# A minibinder for a bacterial DUF952 domain-containing protein

The site on this bacterial DUF952 domain-containing protein poses a mixed chemical problem. Nonpolar side chains from the two ends of the chain, a helix and nearby strands lie among acidic residues and exposed backbone. A binder has to cover the greasy surface while leaving the polar groups with partners, either its own or water.

Target sequence: MIFHIVKRGDWQQALDRRRYEPPSLAAEGFIHCSTLTQTLDTANRLFRGQTDLLLLYIDPEAVAGPLEWEPPADPGDERQAEIFPHLYGALNLDAVVQAVPFPCDPDGSFRWPQTVLT

Starting design, a 75-residue helical minibinder: DPTMTARDYIRQYLREFLGVDDDDIEVLEEFIEAMREEGFDDLDEPISPAEEAEFFKIMDRAAIKVLRRAKARRQ

A model of the two together, with the target as the first chain:
Amino acid sequence: MIFHIVKRGDWQQALDRRRYEPPSLAAEGFIHCSTLTQTLDTANRLFRGQTDLLLLYIDPEAVAGPLEWEPPADPGDERQAEIFPHLYGALNLDAVVQAVPFPCDPDGSFRWPQTVLT
Amino acid sequence: DPTMTARDYIRQYLREFLGVDDDDIEVLEEFIEAMREEGFDDLDEPISPAEEAEFFKIMDRAAIKVLRRAKARRQ
Repeated sequence: MIFHIVKRGDWQQALDRRRYEPPSLAAEGFIHCSTLTQTLDTANRLFRGQTDLLLLYIDPEAVAGPLEWEPPADPGDERQAEIFPHLYGALNLDAVVQAVPFPCDPDGSFRWPQTVLT
Repeated sequence: DPTMTARDYIRQYLREFLGVDDDDIEVLEEFIEAMREEGFDDLDEPISPAEEAEFFKIMDRAAIKVLRRAKARRQ
């Protein structure tokens, strides 16, 4: 399973358009995703203190575009020895198995969301 | 050198990554059924450190099934 962090408003636009095309797709050619073990580190590095976020749970076998496993695009990222999922193309919404609220703690750091399966 | 069972890994996975309480028996049973569909049904089997990566992939596929079924019920 792979993950993506998105603003609630941007996700609502994707639902209305029935596809997700974040700015990185135009600017960099791919959508930034994370593995389960990479997600909190990415959130704490790049999204610290941000509100109105959702965490997307994505089935990597259901994505329509090419999924490539590559080092961080930013040479300043300390995680140069890790490979990250990069989705080359728009995210088809049927690959998204869950979208959950992703709030930070008062100090701006993130923890795994408690799921709403009830 | 404690060896965790499949059941121990499943409860840890549900708690840490899906936010499911250990007392949620219905979700646990649903996840176990999804694990059986992926070819795994021995909850008391010890999982060695060498087997963790493959076992995690099986749990990941089961989680996708459980999450898709939960989404379908809300629609």

All structures and binding effects here are computed, and none is measured. Each round makes substitutions in the template, the best design so far. Target residues are labelled as such; all others belong to the binder.

## Helices 1 and 3 at the target's chain ends

Round 1 is D24→P/L67→F. Loop residue D24 has no lasting contact, while L67 on helix 3 rests against target M1, Y57, V97, Q98 and L117. With the pair tried, binding drops, per model, and the starting design remains the template. F67 keeps those neighbours and adds target T115, and P24 stays off the interface. The ring may fit awkwardly despite its wider reach, or proline may strain the loop.

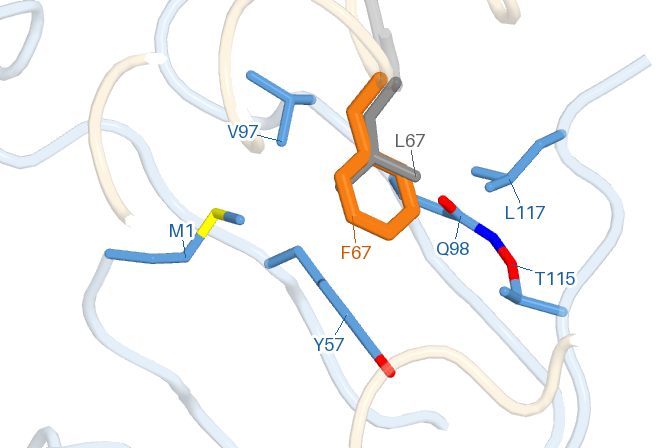
L67→F among target M1, Y57, V97, Q98, T115 and L117, with the old side chain gray, the new one orange and target residues blue. Each close-up shows one of several predicted models, with close polar atoms joined by dashes; only those that persist from model to model count as bonds in the text.

Round 2 brings V20→S/A63→F. V20, in a loop, grazes target L117, and A63 on helix 3 just reaches target M1. On a quick pass, the pair seems binding-neutral in the model and is not kept. F63 lies against target M1 and Y57, but the backbone hydrogen bond from F17 to target Y57 disappears, so gains and losses may cancel.

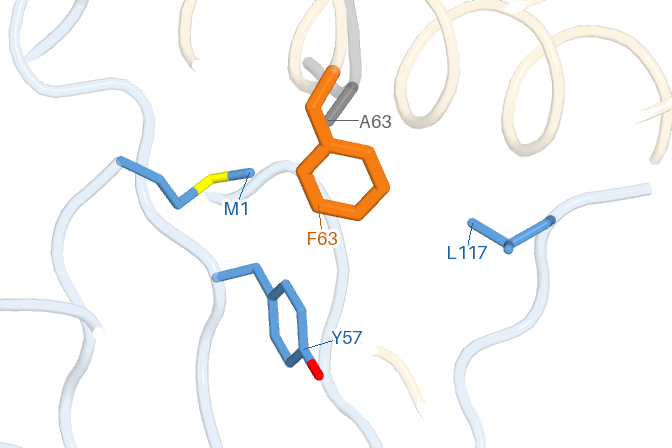
A63→F beside target M1, Y57 and L117.

Round 3 makes F17→Q/D60→E. F17 on helix 1 sits against target L36 and W112; D60 on helix 3 touches target M1 and hydrogen-bonds to its backbone. Upon substitution, the complex is predicted to form less readily. Q17 trades packing on target W112 for a backbone hydrogen bond and loses the one to target Y57, while E60 keeps only its hydrogen bond. Reduced packing at either position could be responsible.

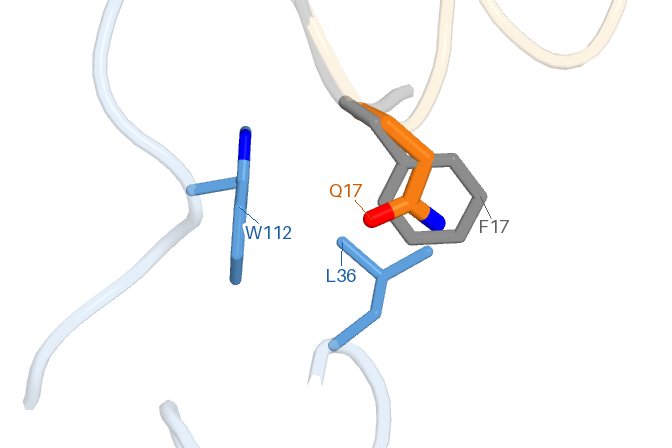
F17→Q next to target L36 and W112.

Round 4 is L18→S/A70→F. L18 on helix 1 brushes target Y57, P113, Q114 and T115, and A70 on helix 3 brushes target L117. With both introduced, predicted affinity falls sharply. No reliable pose emerges, so it is unclear whether losing a nonpolar side chain or adding a bulky one matters more.

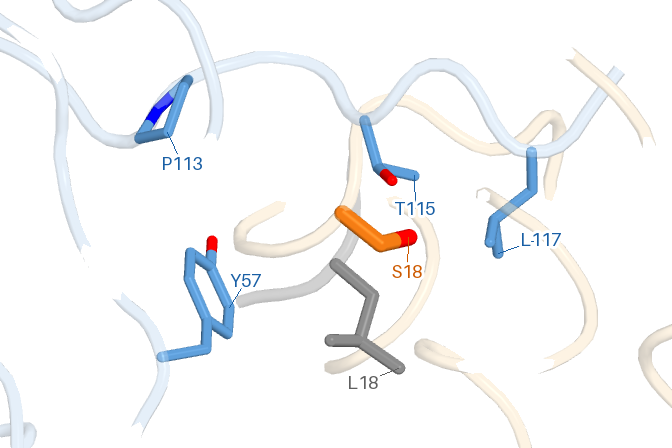
L18→S, laid onto the template's pose, near target Y57, P113, T115 and L117.

Round 5 tests D60→M alone, replacing the side chain that bonds to the backbone of target M1. The modelled interaction loses strength against the template. M60 only skims that residue, and F17 loses its hydrogen bond to target Y57. Position 60 probably needs a polar group, since new packing by L18 and V20 does not compensate.

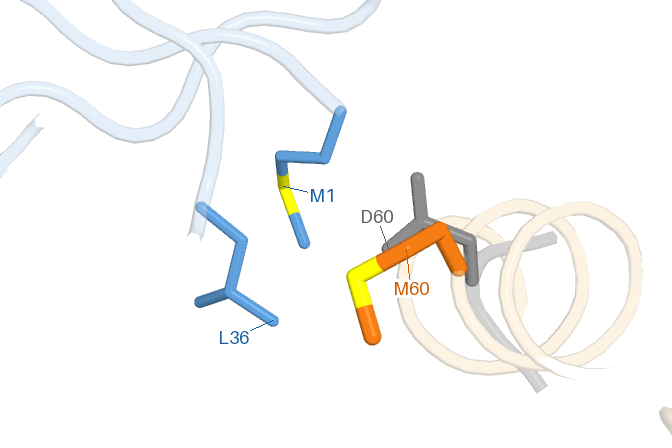
D60→M with target M1 and L36.

Round 6 makes L18→K, at the leucine lying lightly against target Y57 and the target's C-terminal loop. The variant is expected to bind far worse. The model cannot place it with confidence, which suggests that a charge is poorly tolerated in this largely nonpolar spot, however light the original contacts look.

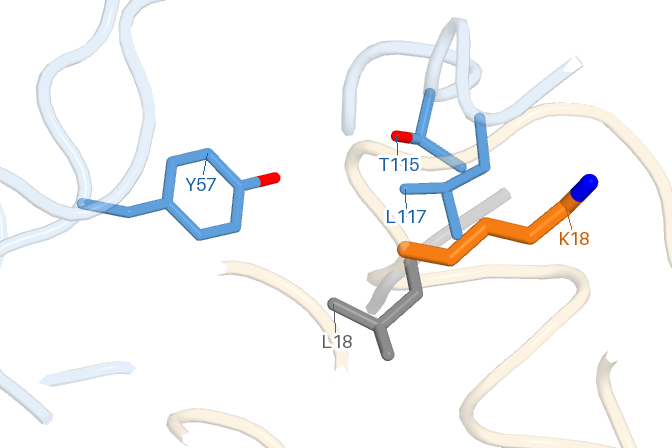
L18→K, superimposed on the template's pose, with target Y57, T115 and L117.

Round 7 reverses a charge on helix 1 with E16→K, where the glutamate grazes target W112. Binding holds steady, per model, and the template stays. K16 makes the same glancing contact, consistent with a rim position where charge matters little.

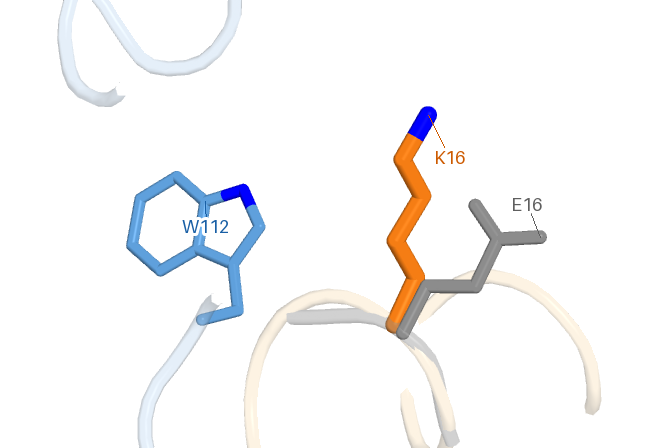
E16→K beside target W112.

Round 8, F17→T/F56→R, replaces two rings that lean on target L36, one from helix 1 and one from helix 3; F17 also covers target W112. A quick computational pass suggests that this hurts binding. T17 makes backbone hydrogen bonds to target Y57 and W112 but no longer packs against the tryptophan, and R56 hardly reaches target L36. Polar contacts seem a poor exchange for aromatic cover here.

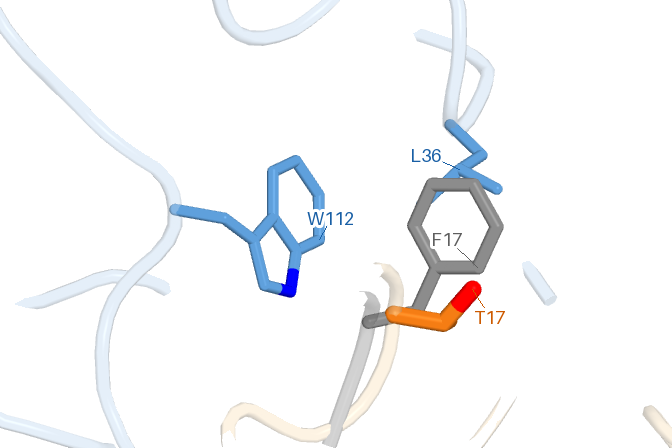
F17→T with target L36 and W112.

## Around the target's strands and C-terminal loop

Round 9 is E16→F/L67→I. E16 lies at the edge of target W112, and L67 spans target M1, Y57, V97, Q98 and L117. Upon these substitutions, the modelled complex forms less readily. F16 stays peripheral, I67 loses target M1 and Y57, and the salt bridge from R68 to target D59 breaks. Isoleucine branches closer to the backbone and may fill this space less well, though its effect is not isolated.

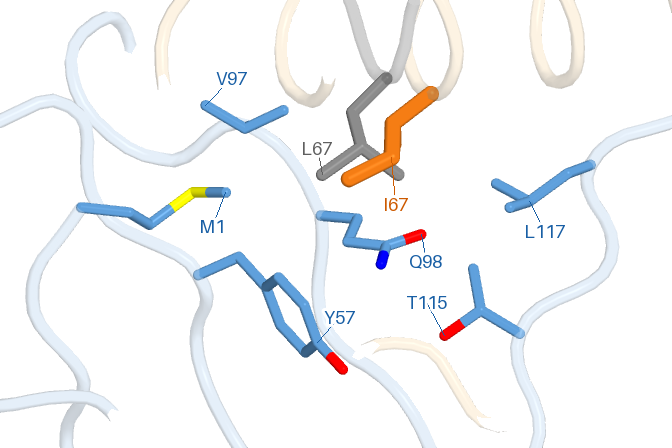
L67→I among target M1, Y57, V97, Q98 and L117.

Round 10 combines D24→E/I64→R. D24 has no stable partner on the target, whereas I64 on helix 3 nestles against target M1 and D59. With the pair introduced, computed affinity falls steeply, and no dependable pose remains. The likelier cause is arginine, which may be too long and polar for this spot despite the acid nearby.

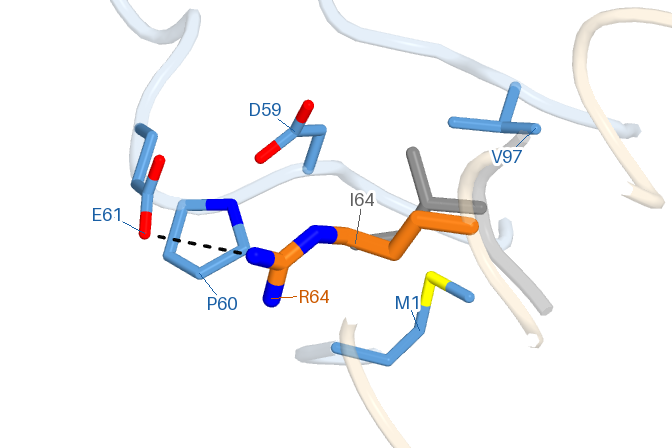
I64→R near target M1, D59, P60, E61 and V97.

Round 11 pairs D60→E/L67→F. Both original residues touch target M1, and L67 also meets the target's strands. The predicted interaction is weaker than the template's. F67 retains the leucine's partners, but E60 loses the hydrogen bond to target M1, as does F17 the one to target Y57. The longer acid may be misaligned, or the ring may shift the helix.

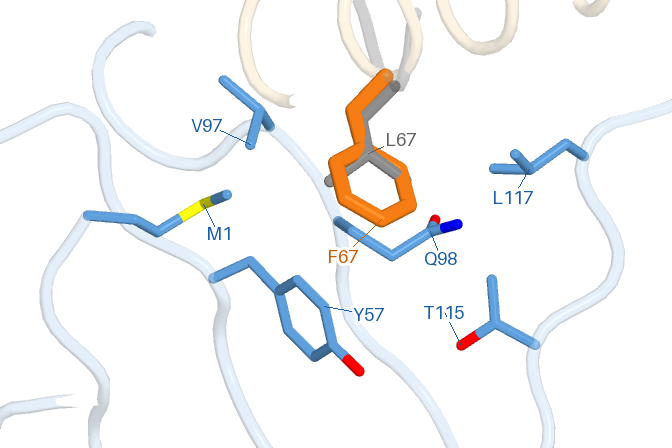
L67→F facing target M1, Y57, V97, Q98 and L117.

Round 12 makes R68→L/A70→V on helix 3. R68 forms a salt bridge with target D59, hydrogen-bonds to the backbone of target D94 and lies along target V97; A70 grazes target L117. The variant binds far worse, by prediction, and cannot be placed reliably. Leucine can make neither polar contact, and valine may add crowding.

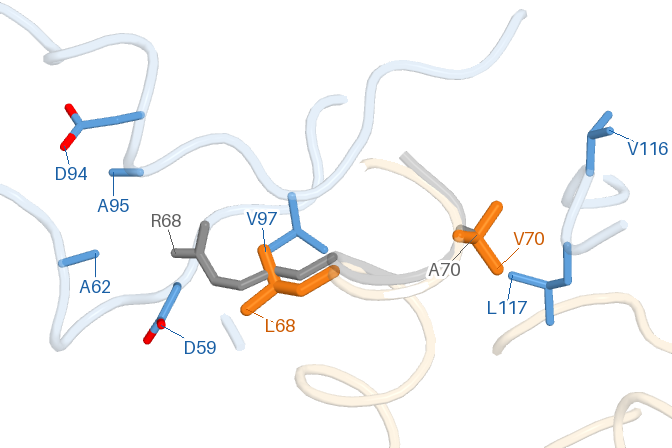
R68→L/A70→V with target D59, D94, V97, V116 and L117.

Round 13 changes only the arginine that links target D59 and D94, with R68→M. Binding drops heavily, per model, leaving no trustworthy pose. Methionine offers a long, flexible chain, so the missing ingredient is probably the charged, hydrogen-bonding guanidinium group.

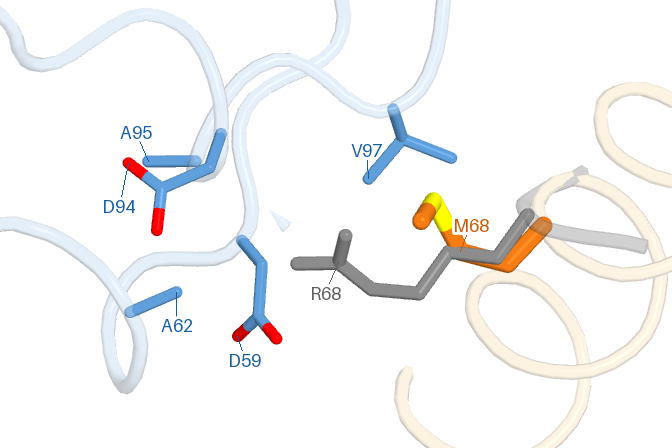
R68→M near target D59, D94 and V97.

Round 14 is L18→M, at the leucine bordering target Y57 and T115. On a quick pass, predicted binding seems unchanged, and the template keeps its leucine. M18 packs against target L117 and hydrogen-bonds through its backbone to target T115. Another nonpolar side chain appears acceptable, although the added contacts bring no clear gain.

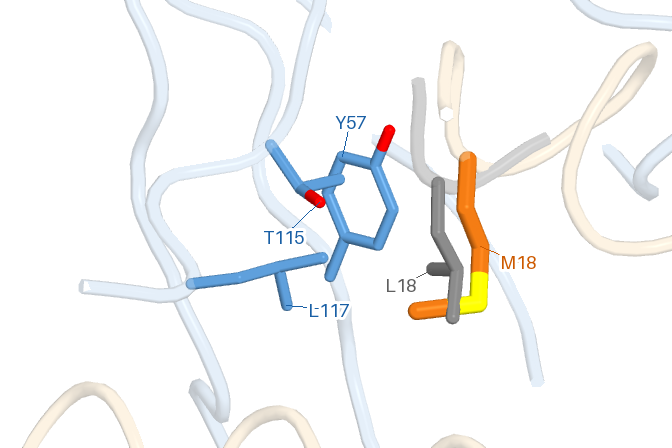
L18→M beside target Y57, T115 and L117.

Round 15 makes R68→D, reversing the charge that pairs with target D59. Upon this substitution, the complex is expected to form far less readily. Its pose is too uncertain to read, but a short acid would plausibly forfeit the arginine's contacts and repel target D59.

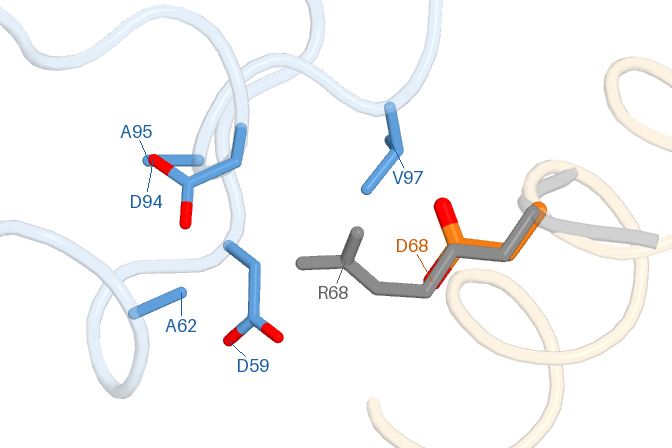
R68→D, laid onto the template's pose, near target D59, D94 and V97.

## The surface around target L36, Y57 and M1

Round 16 makes F17→Y, adding a hydroxyl to the ring that covers target L36 and W112. With tyrosine introduced, predicted affinity rises, and this variant becomes the template. Y17 preserves the packing and the backbone hydrogen bond to target Y57, while V20 settles against target L117. That V20 contact also appears in weaker variants, so the contacts do not explain the gain.

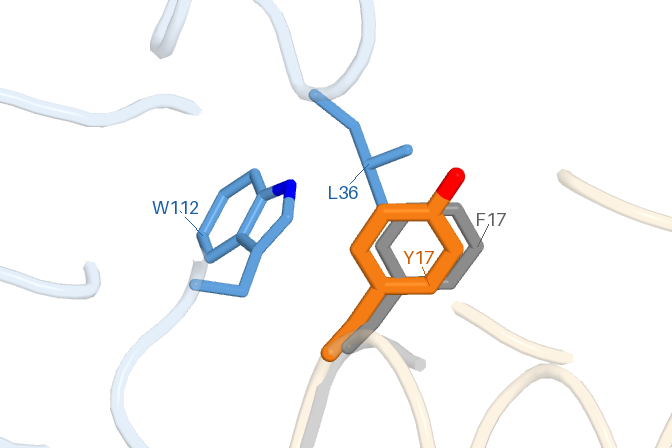
F17→Y against target L36 and W112.

Round 17 applies Q12→A/I64→V to the Y17 template. Q12 on helix 1 has no persistent contact, and I64 meets target M1 and D59. The computed interaction loses strength, so both substitutions are dropped. V64 keeps the same partners, perhaps less snugly with one carbon fewer; an indirect effect of A12 is also possible.

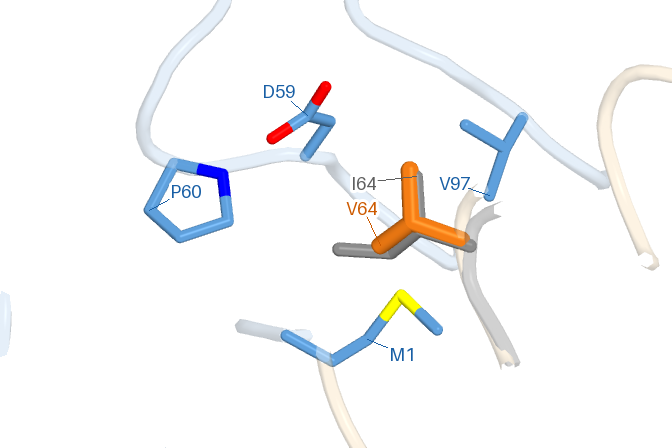
I64→V with target M1, D59, P60 and V97.

Round 18 is L18→Y/A53→E. In this template L18 skims target Y57, P113, V116 and L117, while A53 on helix 3 has no regular partner. The variant probably binds better, according to the model, and both substitutions are carried forward. Y18 packs against target Y57 and L117, and V66 also reaches target L117, although hydrogen bonds from Y17 to target Y57 and from R74 to target Q98 vanish. Fuller nonpolar cover is a plausible reason, but E53 could contribute without touching the target.

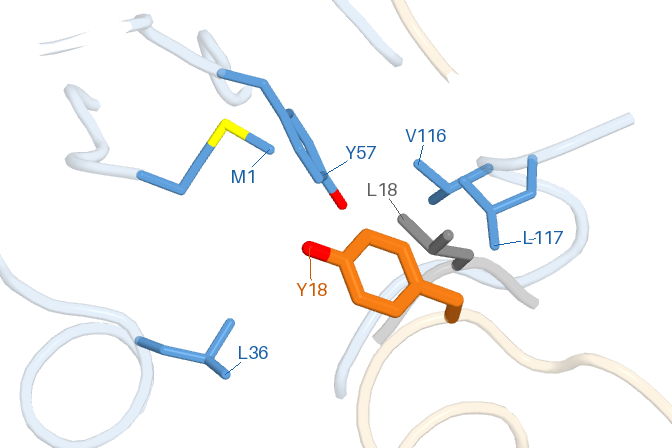
L18→Y among target M1, L36, Y57, V116 and L117.

Round 19 makes D60→Q/A63→M. D60 hydrogen-bonds to the backbone of target M1, a residue that A63 only grazes. With this pair tried, binding rises, per model, and both enter the template. Q60 keeps the hydrogen bond and now leans on target L36, while M63 bridges target M1 and L117; V66 and K71 give up some packing. The pair seems to preserve a polar anchor while filling space between the target's chain ends, and the two effects cannot be separated.

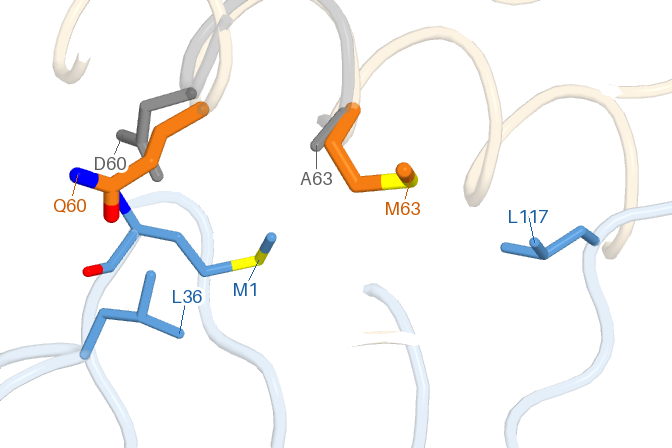
D60→Q/A63→M with target M1, L36 and L117.

## The whole interface

The best design carries F17→Y/L18→Y/A53→E/D60→Q/A63→M. It is predicted to bind far better than the starting design, with a confidently modelled interface.

Final sequence: DPTMTARDYIRQYLREYYGVDDDDIEVLEEFIEAMREEGFDDLDEPISPAEEEEFFKIMQRAMIKVLRRAKARRQ

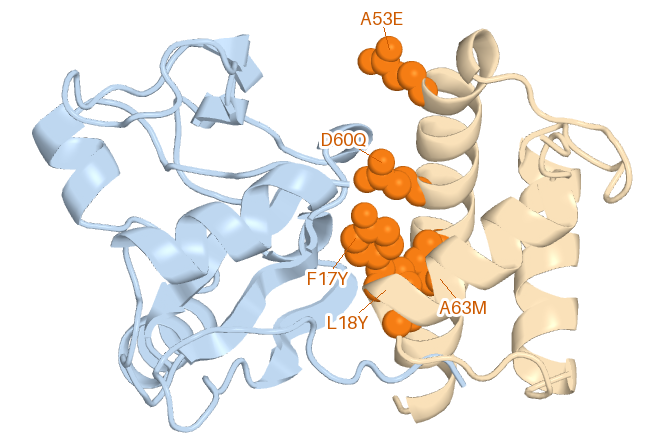
The final complex, with the target pale blue, the binder pale orange and side chains that differ from the start as orange spheres.

On helix 1, the predictions favor an aromatic ring at 17, over target L36 and W112, and a sizeable hydrophobic or aromatic side chain at 18, against target Y57, T115 and L117. The best design has tyrosine at both. Y13 and F56 add cover on target L36, while V27 and the small A70 meet target L117.

On helix 3, they favor arginine at 68 for target D59 and D94, with isoleucine at 64 and leucine at 67 around target M1. Position 60 is best served by a side chain that hydrogen-bonds to the backbone of target M1, here glutamine paired with methionine at 63. K71 adds a hydrogen bond to the backbone of target V96.

The clearest things to avoid, by prediction, are replacing R68, placing lysine at 18 and putting a nonpolar residue such as methionine at 60. Paired substitutions also caution against losing the rings at 17 and 56, serine at 18, reshaping 64 or 67, and enlarging 70. Extra contacts alone are a poor guide: the favored designs extend nonpolar cover while keeping the polar anchors at 60 and 68.